Scientist: The target is small ribosomal subunit protein bS20 from Holospora.

Target sequence: MPYHISAKKRLRRDARVRQQNHSNLHRLRTFLKKTRQVLSASSDVVDLNEAQKEVRLTQSIIAKSAAKKIIHPRSAARRISRLMKKLNAIAS

Starting nanobody: DVQLVESGGGLVQPGGSLRLSCAASESIAGLNMLAWYRQGPGEQRELVAVIYLSGAANYADSVKGRFTISRDNAKNMVYLLMSNLRPEDTAVYYCNRLDEEPWGQGTQVTVSS

Predicted structure:
């Protein structure tokens, strides 16, 4: 009995997974860029509550990306910590 | 990517009014932060107004009480109503999703006596 996927089927599966991972990583990078831009926009113009909403959305996306193995859990924790530091600096 | 095209600039006298328009290539109904920036000669681009999905807005101190940002989600439009214009308001005005590339061409506003 065969115990493995044929080379052609495996190649097609690997290509599909690679494309989906690339798309998910692009989405994560887009949200990270947006949140950095929101946090670096003038703190005397952008409302703190709206910046907090953006940070919370991006935290959720980081957590989902770690759960999907798009990024390592330690990378997710580090990114969340950096976002919270920037948000706290604006809030003080 | 949402593309934003600015229009409505021109030459105006001090104390005058002007309304800038920003046409979006896609729906803005889900976009929380839409903004107007301006860049004067030899200056850095500065954020002058932001409008949120709720309809609330914030302004730079230099334009508070004189400028009004608004959005029309049905028409995919963002506006900047400028009143009591001053020579220091002379700049290229840009519509953006908050410091996102690419920037549009902008629309020139010149306030000159």
């Amino acid at each position: 009995m065969p115990y493995h996927i044929s080379a052609k089927k495996r190649l097609r599966r690997d290509a599909r997974v690679r494309q989906q991972n690339h798309s998910n990583l692009h989405r994560l990078r887009t949200f990270l860029k947006k949140t950095r831009q929101v946090l670096s926009a003038s703190s005397d113009v952008v409302d703190l509550n709206e910046a907090q909403k953006e940070v919370r959305l991006t935290q959720s996306i980081i957590a989902k990306s770690a759960a999907k193995k798009i990024i390592h859990p330690r990378s997710a924790a580090r990114r969340i910590s950096r976002l919270m530091k920037k948000l706290n600096a604006i809030a003080s | 990517d949402v593309q934003l095209v600015e229009s409505g600039g021109g030459l105006v006298q001090p104390g005058g009014s002007l309304r800038l328009s920003c046409a979006a290539s896609e729906s803005i109904a889900g976009l929380n932060m839409l903004a107007w920036y301006r860049q004067g000669p030899g200056e850095q681009r500065e954020l002058v107004a932001v409008i949120y999905l709720s309809g609330a807005a914030n302004y730079a101190d230099s334009v508070k009480g004189r400028f009004t940002i608004s959005r029309d989600n049905a028409k995919n439009m963002v506006y900047l109503l400028m009143s009591n214009l001053r020579p220091e308001d002379t700049a290229v005005y840009y519509c953006n999703r908050l410091d996102e590339e690419p920037w549009g061409q902008g629309t020139q506003v010149t306030v000159s006596s």

Every structure and binding outcome here is a computer prediction rather than a measurement.

We begin with Y52K, numbering each chain sequentially. The binder's Tyr52, in CDR2, rests against target Asp47 and Glu50 and hydrogen-bonds to the Asp47 backbone. What does lysine do?

Colleague: It is predicted to bind worse, with no reliable placement on the target. Lysine complements those acidic residues, but charge probably cannot replace the fit of the ring and its hydroxyl.

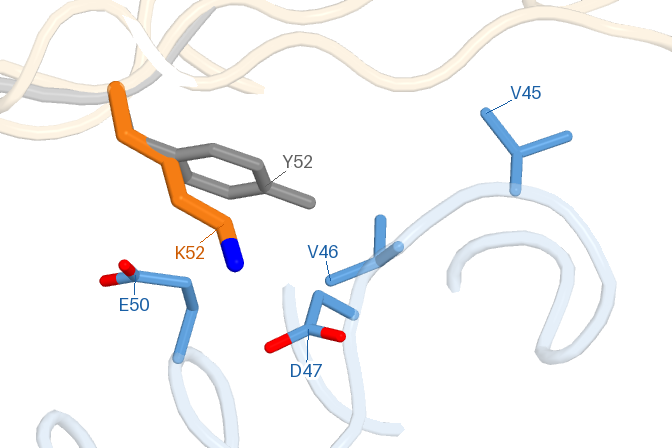
Y52K overlaid on the earlier pose near target Asp47 and Glu50, with the old side chain gray, the new one orange and target residues blue. Each close-up shows one of several predicted models, with close polar atoms joined by dashes; only those that persist from model to model count as bonds in the text.

Scientist: What about Y59F? The binder's Tyr59, also in CDR2, only grazes target Asp44 and Val45.

Colleague: The prediction is about level, so we keep the starting design. Phenylalanine is just as peripheral, suggesting the hydroxyl contributes little.

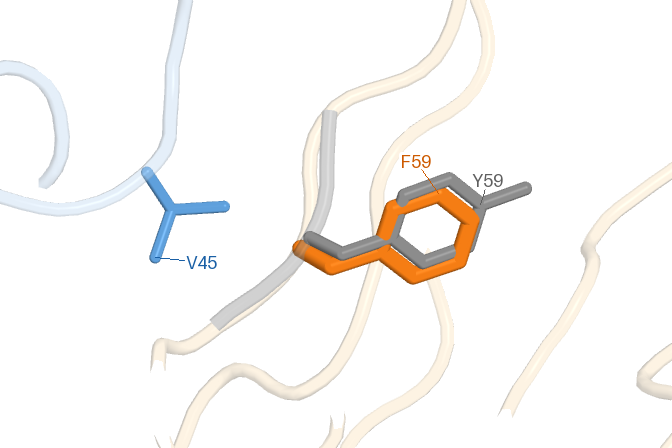
Y59F beside target Val45.

Scientist: In CDR1, Met33 lies against target Val38 and Glu50. How does M33F fare?

Colleague: It comes out ahead in the prediction and becomes the best design so far. Phe33 keeps both contacts and adds target Val46 and Glu54, while binder Val50 also meets Val46. The broad, rigid ring probably covers this partly hydrophobic surface more fully.

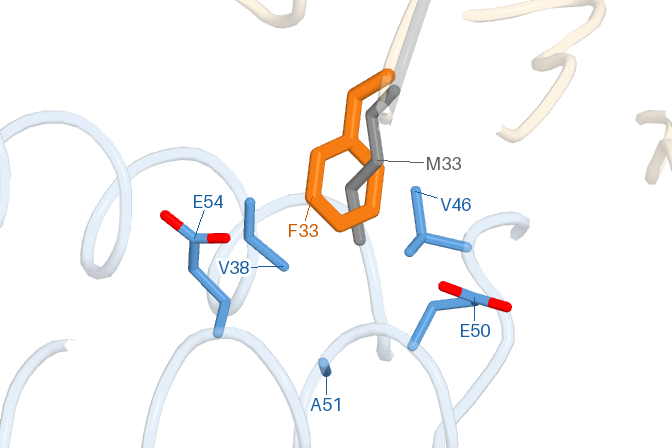
M33F among target Val38, Val46, Glu50 and Glu54.

Scientist: On that design, Y52F removes the hydroxyl from the tyrosine touching target Asp47 and Glu50. What happens?

Colleague: Predicted binding is much worse, and no clear pose emerges. The likely cost is the hydrogen bond to the target's Asp47 backbone, which phenylalanine's side chain cannot make.

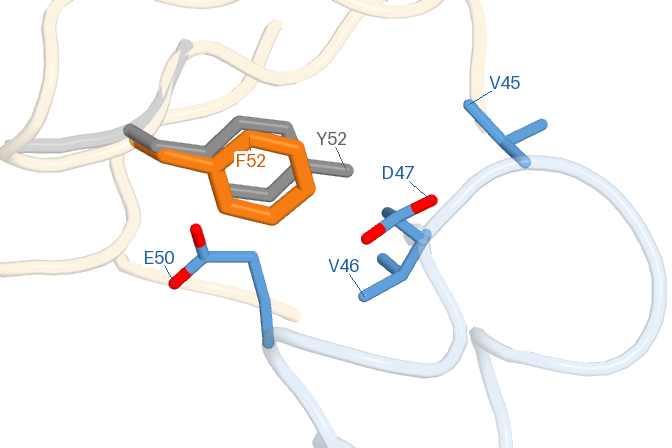
Y52F overlaid on the earlier pose near target Asp47 and Glu50.

Scientist: And N58G, where CDR2's Asn58 leans on target Val45?

Colleague: That falls behind in the prediction, leaving the binding position uncertain. Glycine removes the side chain and may also loosen the backbone.

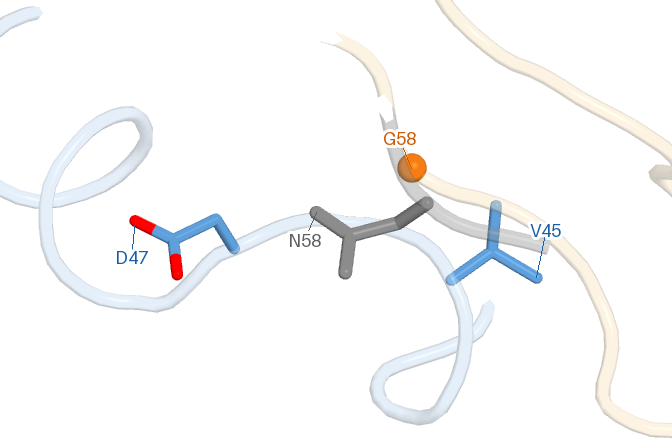
N58G near target Val45 and Asp47.

Scientist: Y52D puts an acid in place of the ring against target Asp47 and Glu50. What is the result?

Colleague: It is predicted to destabilize the complex greatly. There is no dependable pose to inspect, but lost packing and repulsion between acids are plausible causes.

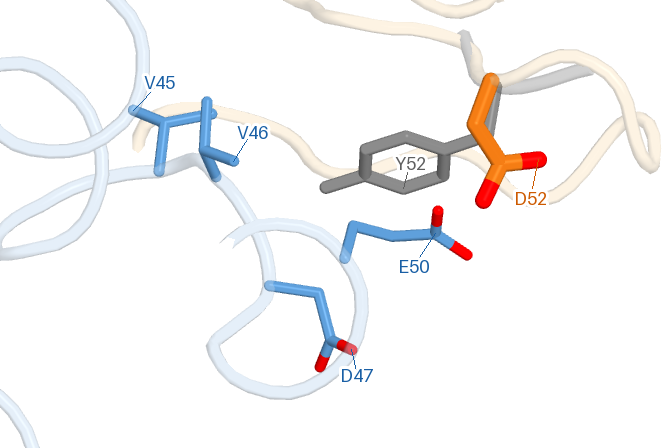
Y52D overlaid on the earlier pose beside target Asp47 and Glu50.

Scientist: Back in CDR1, Asn32 hydrogen-bonds to target Glu50. What does N32R give?

Colleague: It is predicted to bind better, and joins M33F in the best design so far. Arg32 forms a salt bridge with target Glu54 and touches Leu57, although binder Phe33 loses target Val46. Arginine's reach and positive charge appear to suit this acidic stretch of helix.

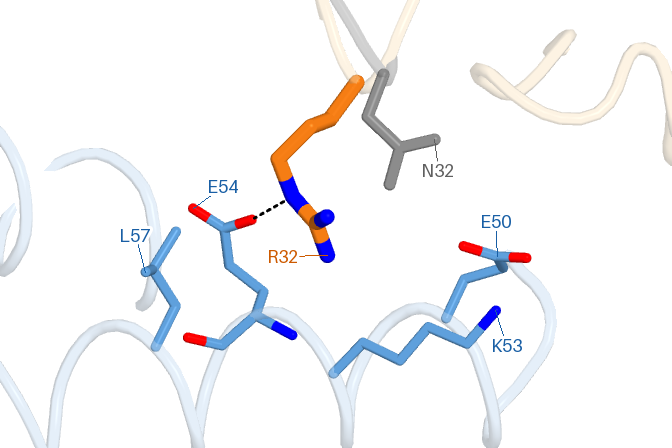
N32R with target Glu50, Lys53, Glu54 and Leu57.

Scientist: This round is N58R, at the asparagine touching target Val45. How does arginine do there?

Colleague: It comes out far behind in the prediction. Arg58 spans target Val45, Val46 and Asp47, and new hydrogen bonds appear elsewhere. However, binder Val50 and Leu98 both lose target Val46, and Leu98 loses target Ala41. The added contacts may not repay that lost hydrophobic packing.

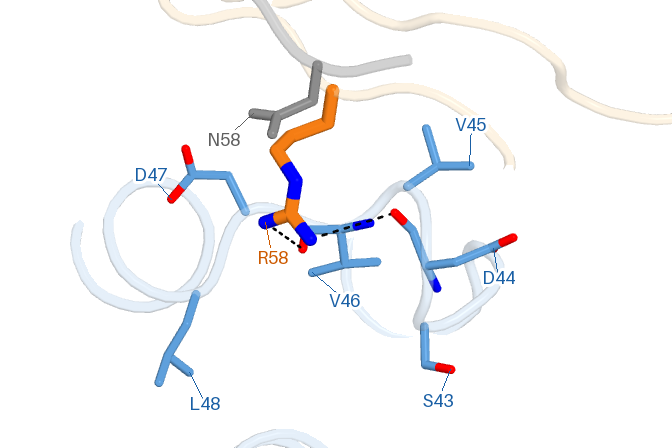
N58R alongside target Val45, Val46 and Asp47.

Scientist: Y52H changes the ring that meets target Asp47 and Glu50. How does it compare?

Colleague: It is predicted to bind much worse, without a settled pose. Histidine can form hydrogen bonds, but is probably too short to stand in for tyrosine.

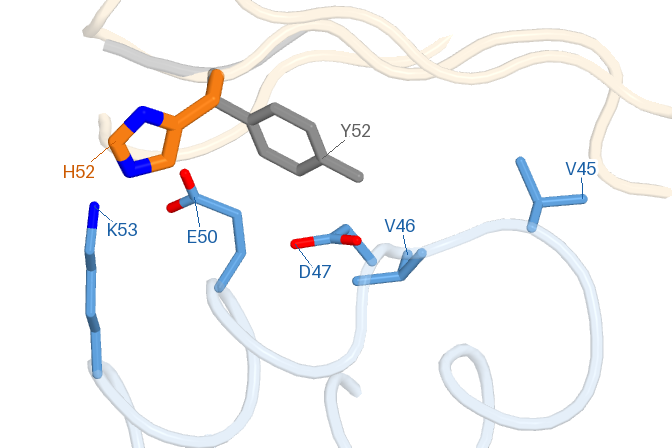
Y52H overlaid on the earlier pose near target Asp47, Glu50 and Lys53.

Scientist: Binder Phe33 now sits against target Lys34, Val38 and Glu54. What about F33Y?

Colleague: Predicted binding drops sharply, and the placement becomes unreliable. The added hydroxyl may crowd the site or be buried without a partner.

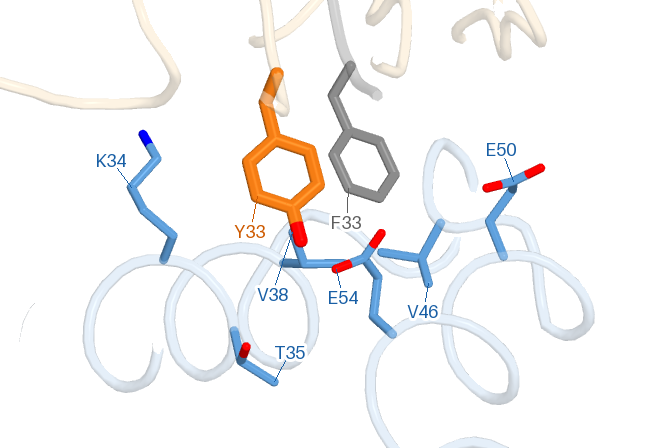
F33Y among target Lys34, Val38 and Glu54.

Scientist: Y52D returns, now with Arg32 in the binder. Tyr52 still contacts target Asp47 and Glu50. What follows?

Colleague: Again the variant lands far behind in the prediction, with no trustworthy pose. A short acid presumably remains a poor match for acidic neighbours.

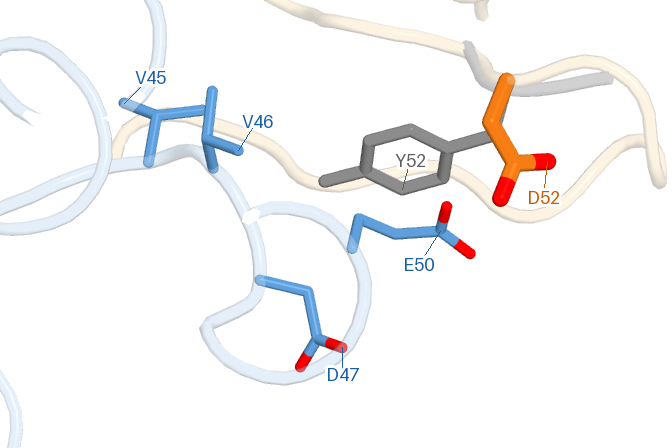
Y52D laid onto the earlier pose by target Asp47 and Glu50.

Scientist: And Y52K on this design, replacing the same contacts with target Asp47 and Glu50?

Colleague: It is predicted to bind far worse and finds no convincing position. With both charges disfavored, tyrosine's shape and hydrogen bonding seem to be what counts.

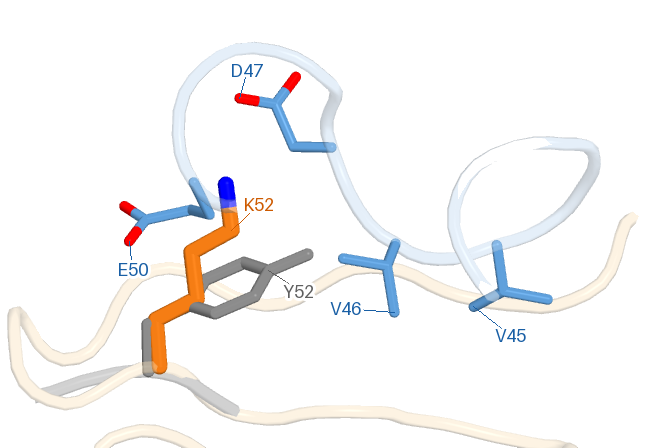
Y52K laid onto the earlier pose by target Asp47 and Glu50.

Scientist: In CDR3, Glu100 lies against target Lys34 and forms a salt bridge with it. What does E100Y do?

Colleague: The swap is predicted to destabilize the complex severely, leaving its arrangement unresolved. Neutral tyrosine cannot keep the salt bridge, which probably helps anchor the loop.

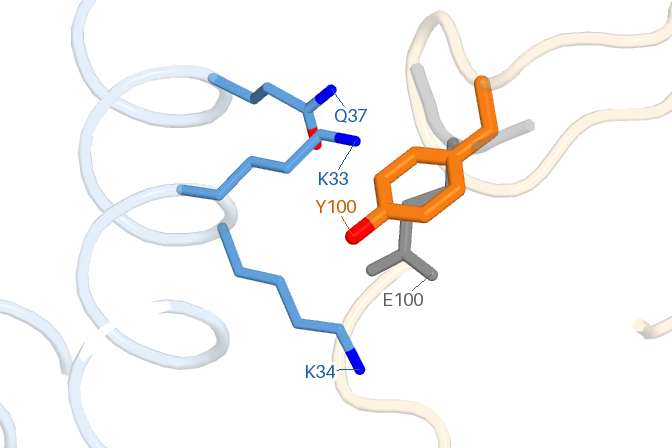
E100Y near target Lys33, Lys34 and Gln37.

Scientist: Binder Val50, in CDR2, touches target Val46. How about V50T?

Colleague: It trails by a wide margin in the prediction, with no firm pose. Threonine is similar in size, so the likely problem is a hydroxyl replacing a methyl at a hydrophobic contact.

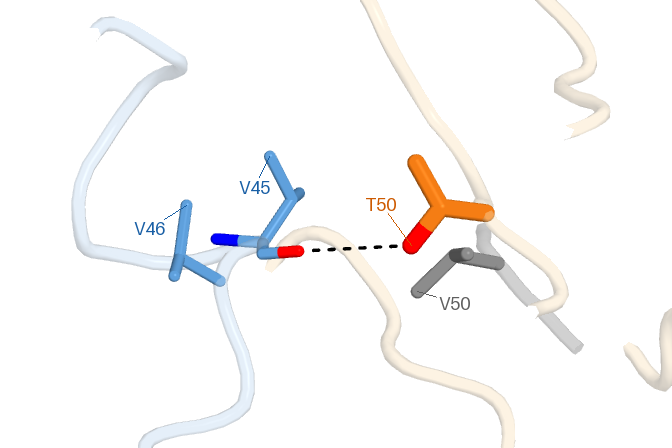
V50T beside target Val45 and Val46.

Scientist: CDR3's Leu98 contacts target Val38, Ala41 and Val46, and its backbone hydrogen-bonds to Lys34. What comes of L98I?

Colleague: It is predicted to bind far better, so the best design so far now includes it. Ile98 rests on target Gln37 instead, and binder Arg32 gains hydrogen bonds to target Thr35 and the Phe31 backbone, plus packing against Phe31. Meanwhile, binder Val50 loses target Val46, and binder Tyr52 loses target Asp47. Branching closer to the backbone may reseat the nanobody more favorably along the helix.

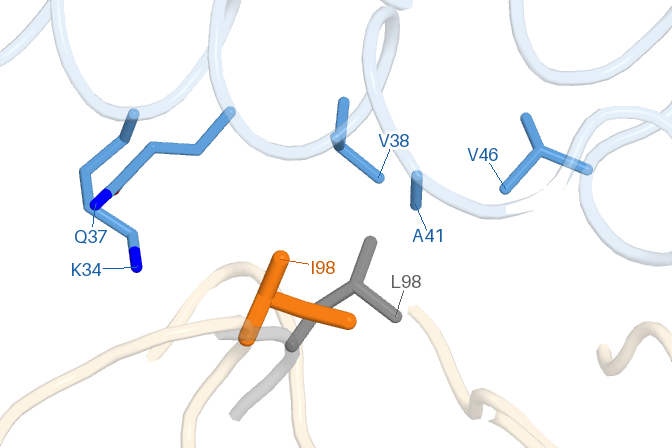
L98I with target Lys34, Gln37, Val38, Ala41 and Val46.

Scientist: From there, F33K replaces the ring against target Lys34, Val38 and Glu54. How does that go?

Colleague: Much worse binding is predicted, with no well-defined pose. Lysine could pair with the target's Glu54, but probably covers Val38 poorly and repels Lys34.

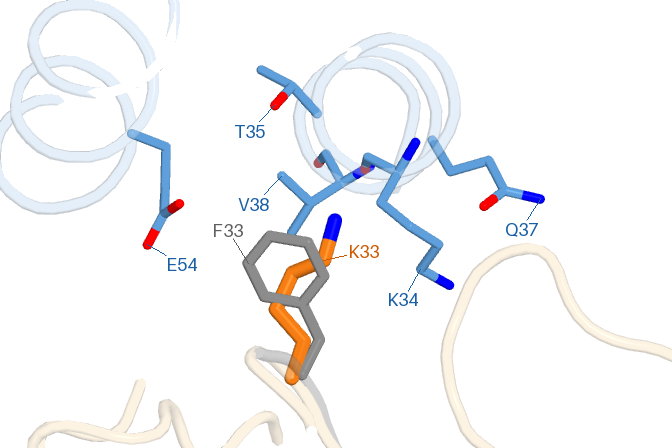
F33K overlaid on the earlier pose among target Lys34, Val38 and Glu54.

Scientist: CDR3's Arg97 hydrogen-bonds through its backbone to target Lys34. What about R97I?

Colleague: It comes out well behind in the prediction, a large loss. The backbone bond survives and binder Ile98 even gains target Val38, so the contacts don't explain it.

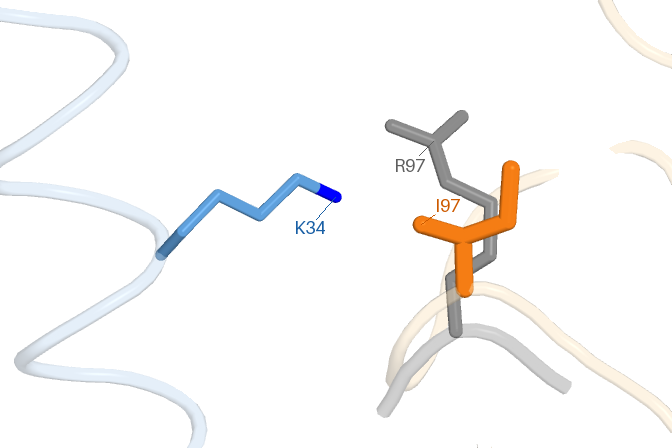
R97I beside target Lys34.

Scientist: Binder Ile98 touches target Gln37. What does I98F change?

Colleague: It is predicted to bind worse. Phe98 keeps that contact, adds target Val38 and Ala41, and makes a backbone hydrogen bond to Lys34. Since isoleucine beats both leucine and phenylalanine, shape may matter more here than extra contact.

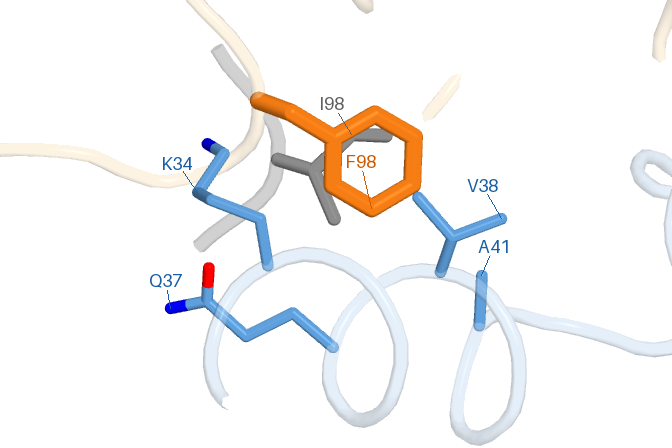
I98F among target Lys34, Gln37, Val38 and Ala41.

Scientist: And Y59F on this design, where Tyr59 still just brushes target Asp44 and Val45?

Colleague: Predicted binding is essentially unchanged, and the swap is not kept. Phenylalanine also skims those residues, probably too lightly to matter.

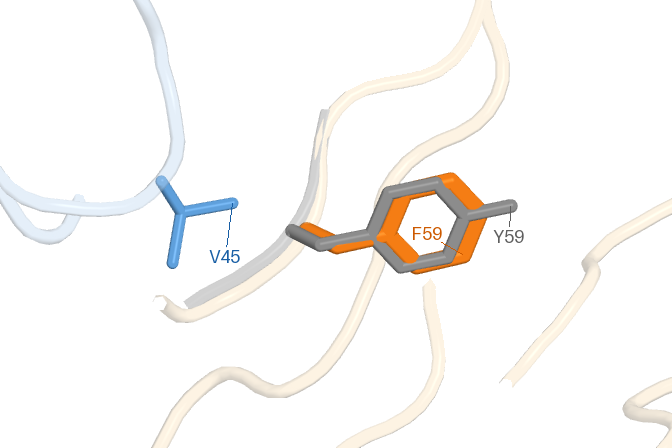
Y59F next to target Val45.

Scientist: Which design is best overall?

Colleague: The one carrying N32R, M33F and L98I. It is predicted to bind far better than the start, with a confidently modelled interface.

Its sequence: DVQLVESGGGLVQPGGSLRLSCAASESIAGLRFLAWYRQGPGEQRELVAVIYLSGAANYADSVKGRFTISRDNAKNMVYLLMSNLRPEDTAVYYCNRIDEEPWGQGTQVTVSS

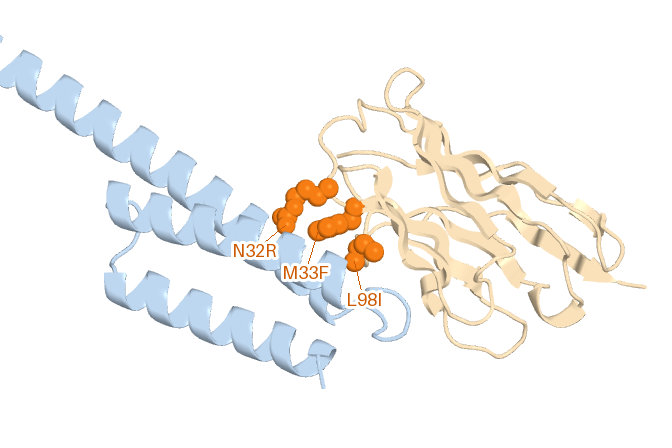
The whole final complex, with the target pale blue, the binder pale orange and the side chains changed by N32R, M33F and L98I as orange spheres.

Scientist: So what does this target want from a binder?

Colleague: The predictions favor a hydrophobic centre flanked by matching charges. On the binder, that means phenylalanine at 33 over target Val38, arginine at 32 reaching target Glu54 and Thr35, and glutamate at 100 pairing with target Lys34. At 98 they prefer isoleucine's branched shape, against target Gln37.

They also favor keeping binder Asn58 along the target's Val45 to Asp47 loop, and binder Arg97, though its role is unclear. Binder Tyr52, against target Glu50, and the nonpolar binder Val50 beat every replacement tried, but those comparisons precede the shift that comes with L98I.

The predictions argue against adding polarity at binder positions 33 or 50, removing the charge at 100, putting glycine or arginine at 58, and trading Tyr52 for a charge merely because acids lie nearby. Extra contacts alone are no reason to keep a swap.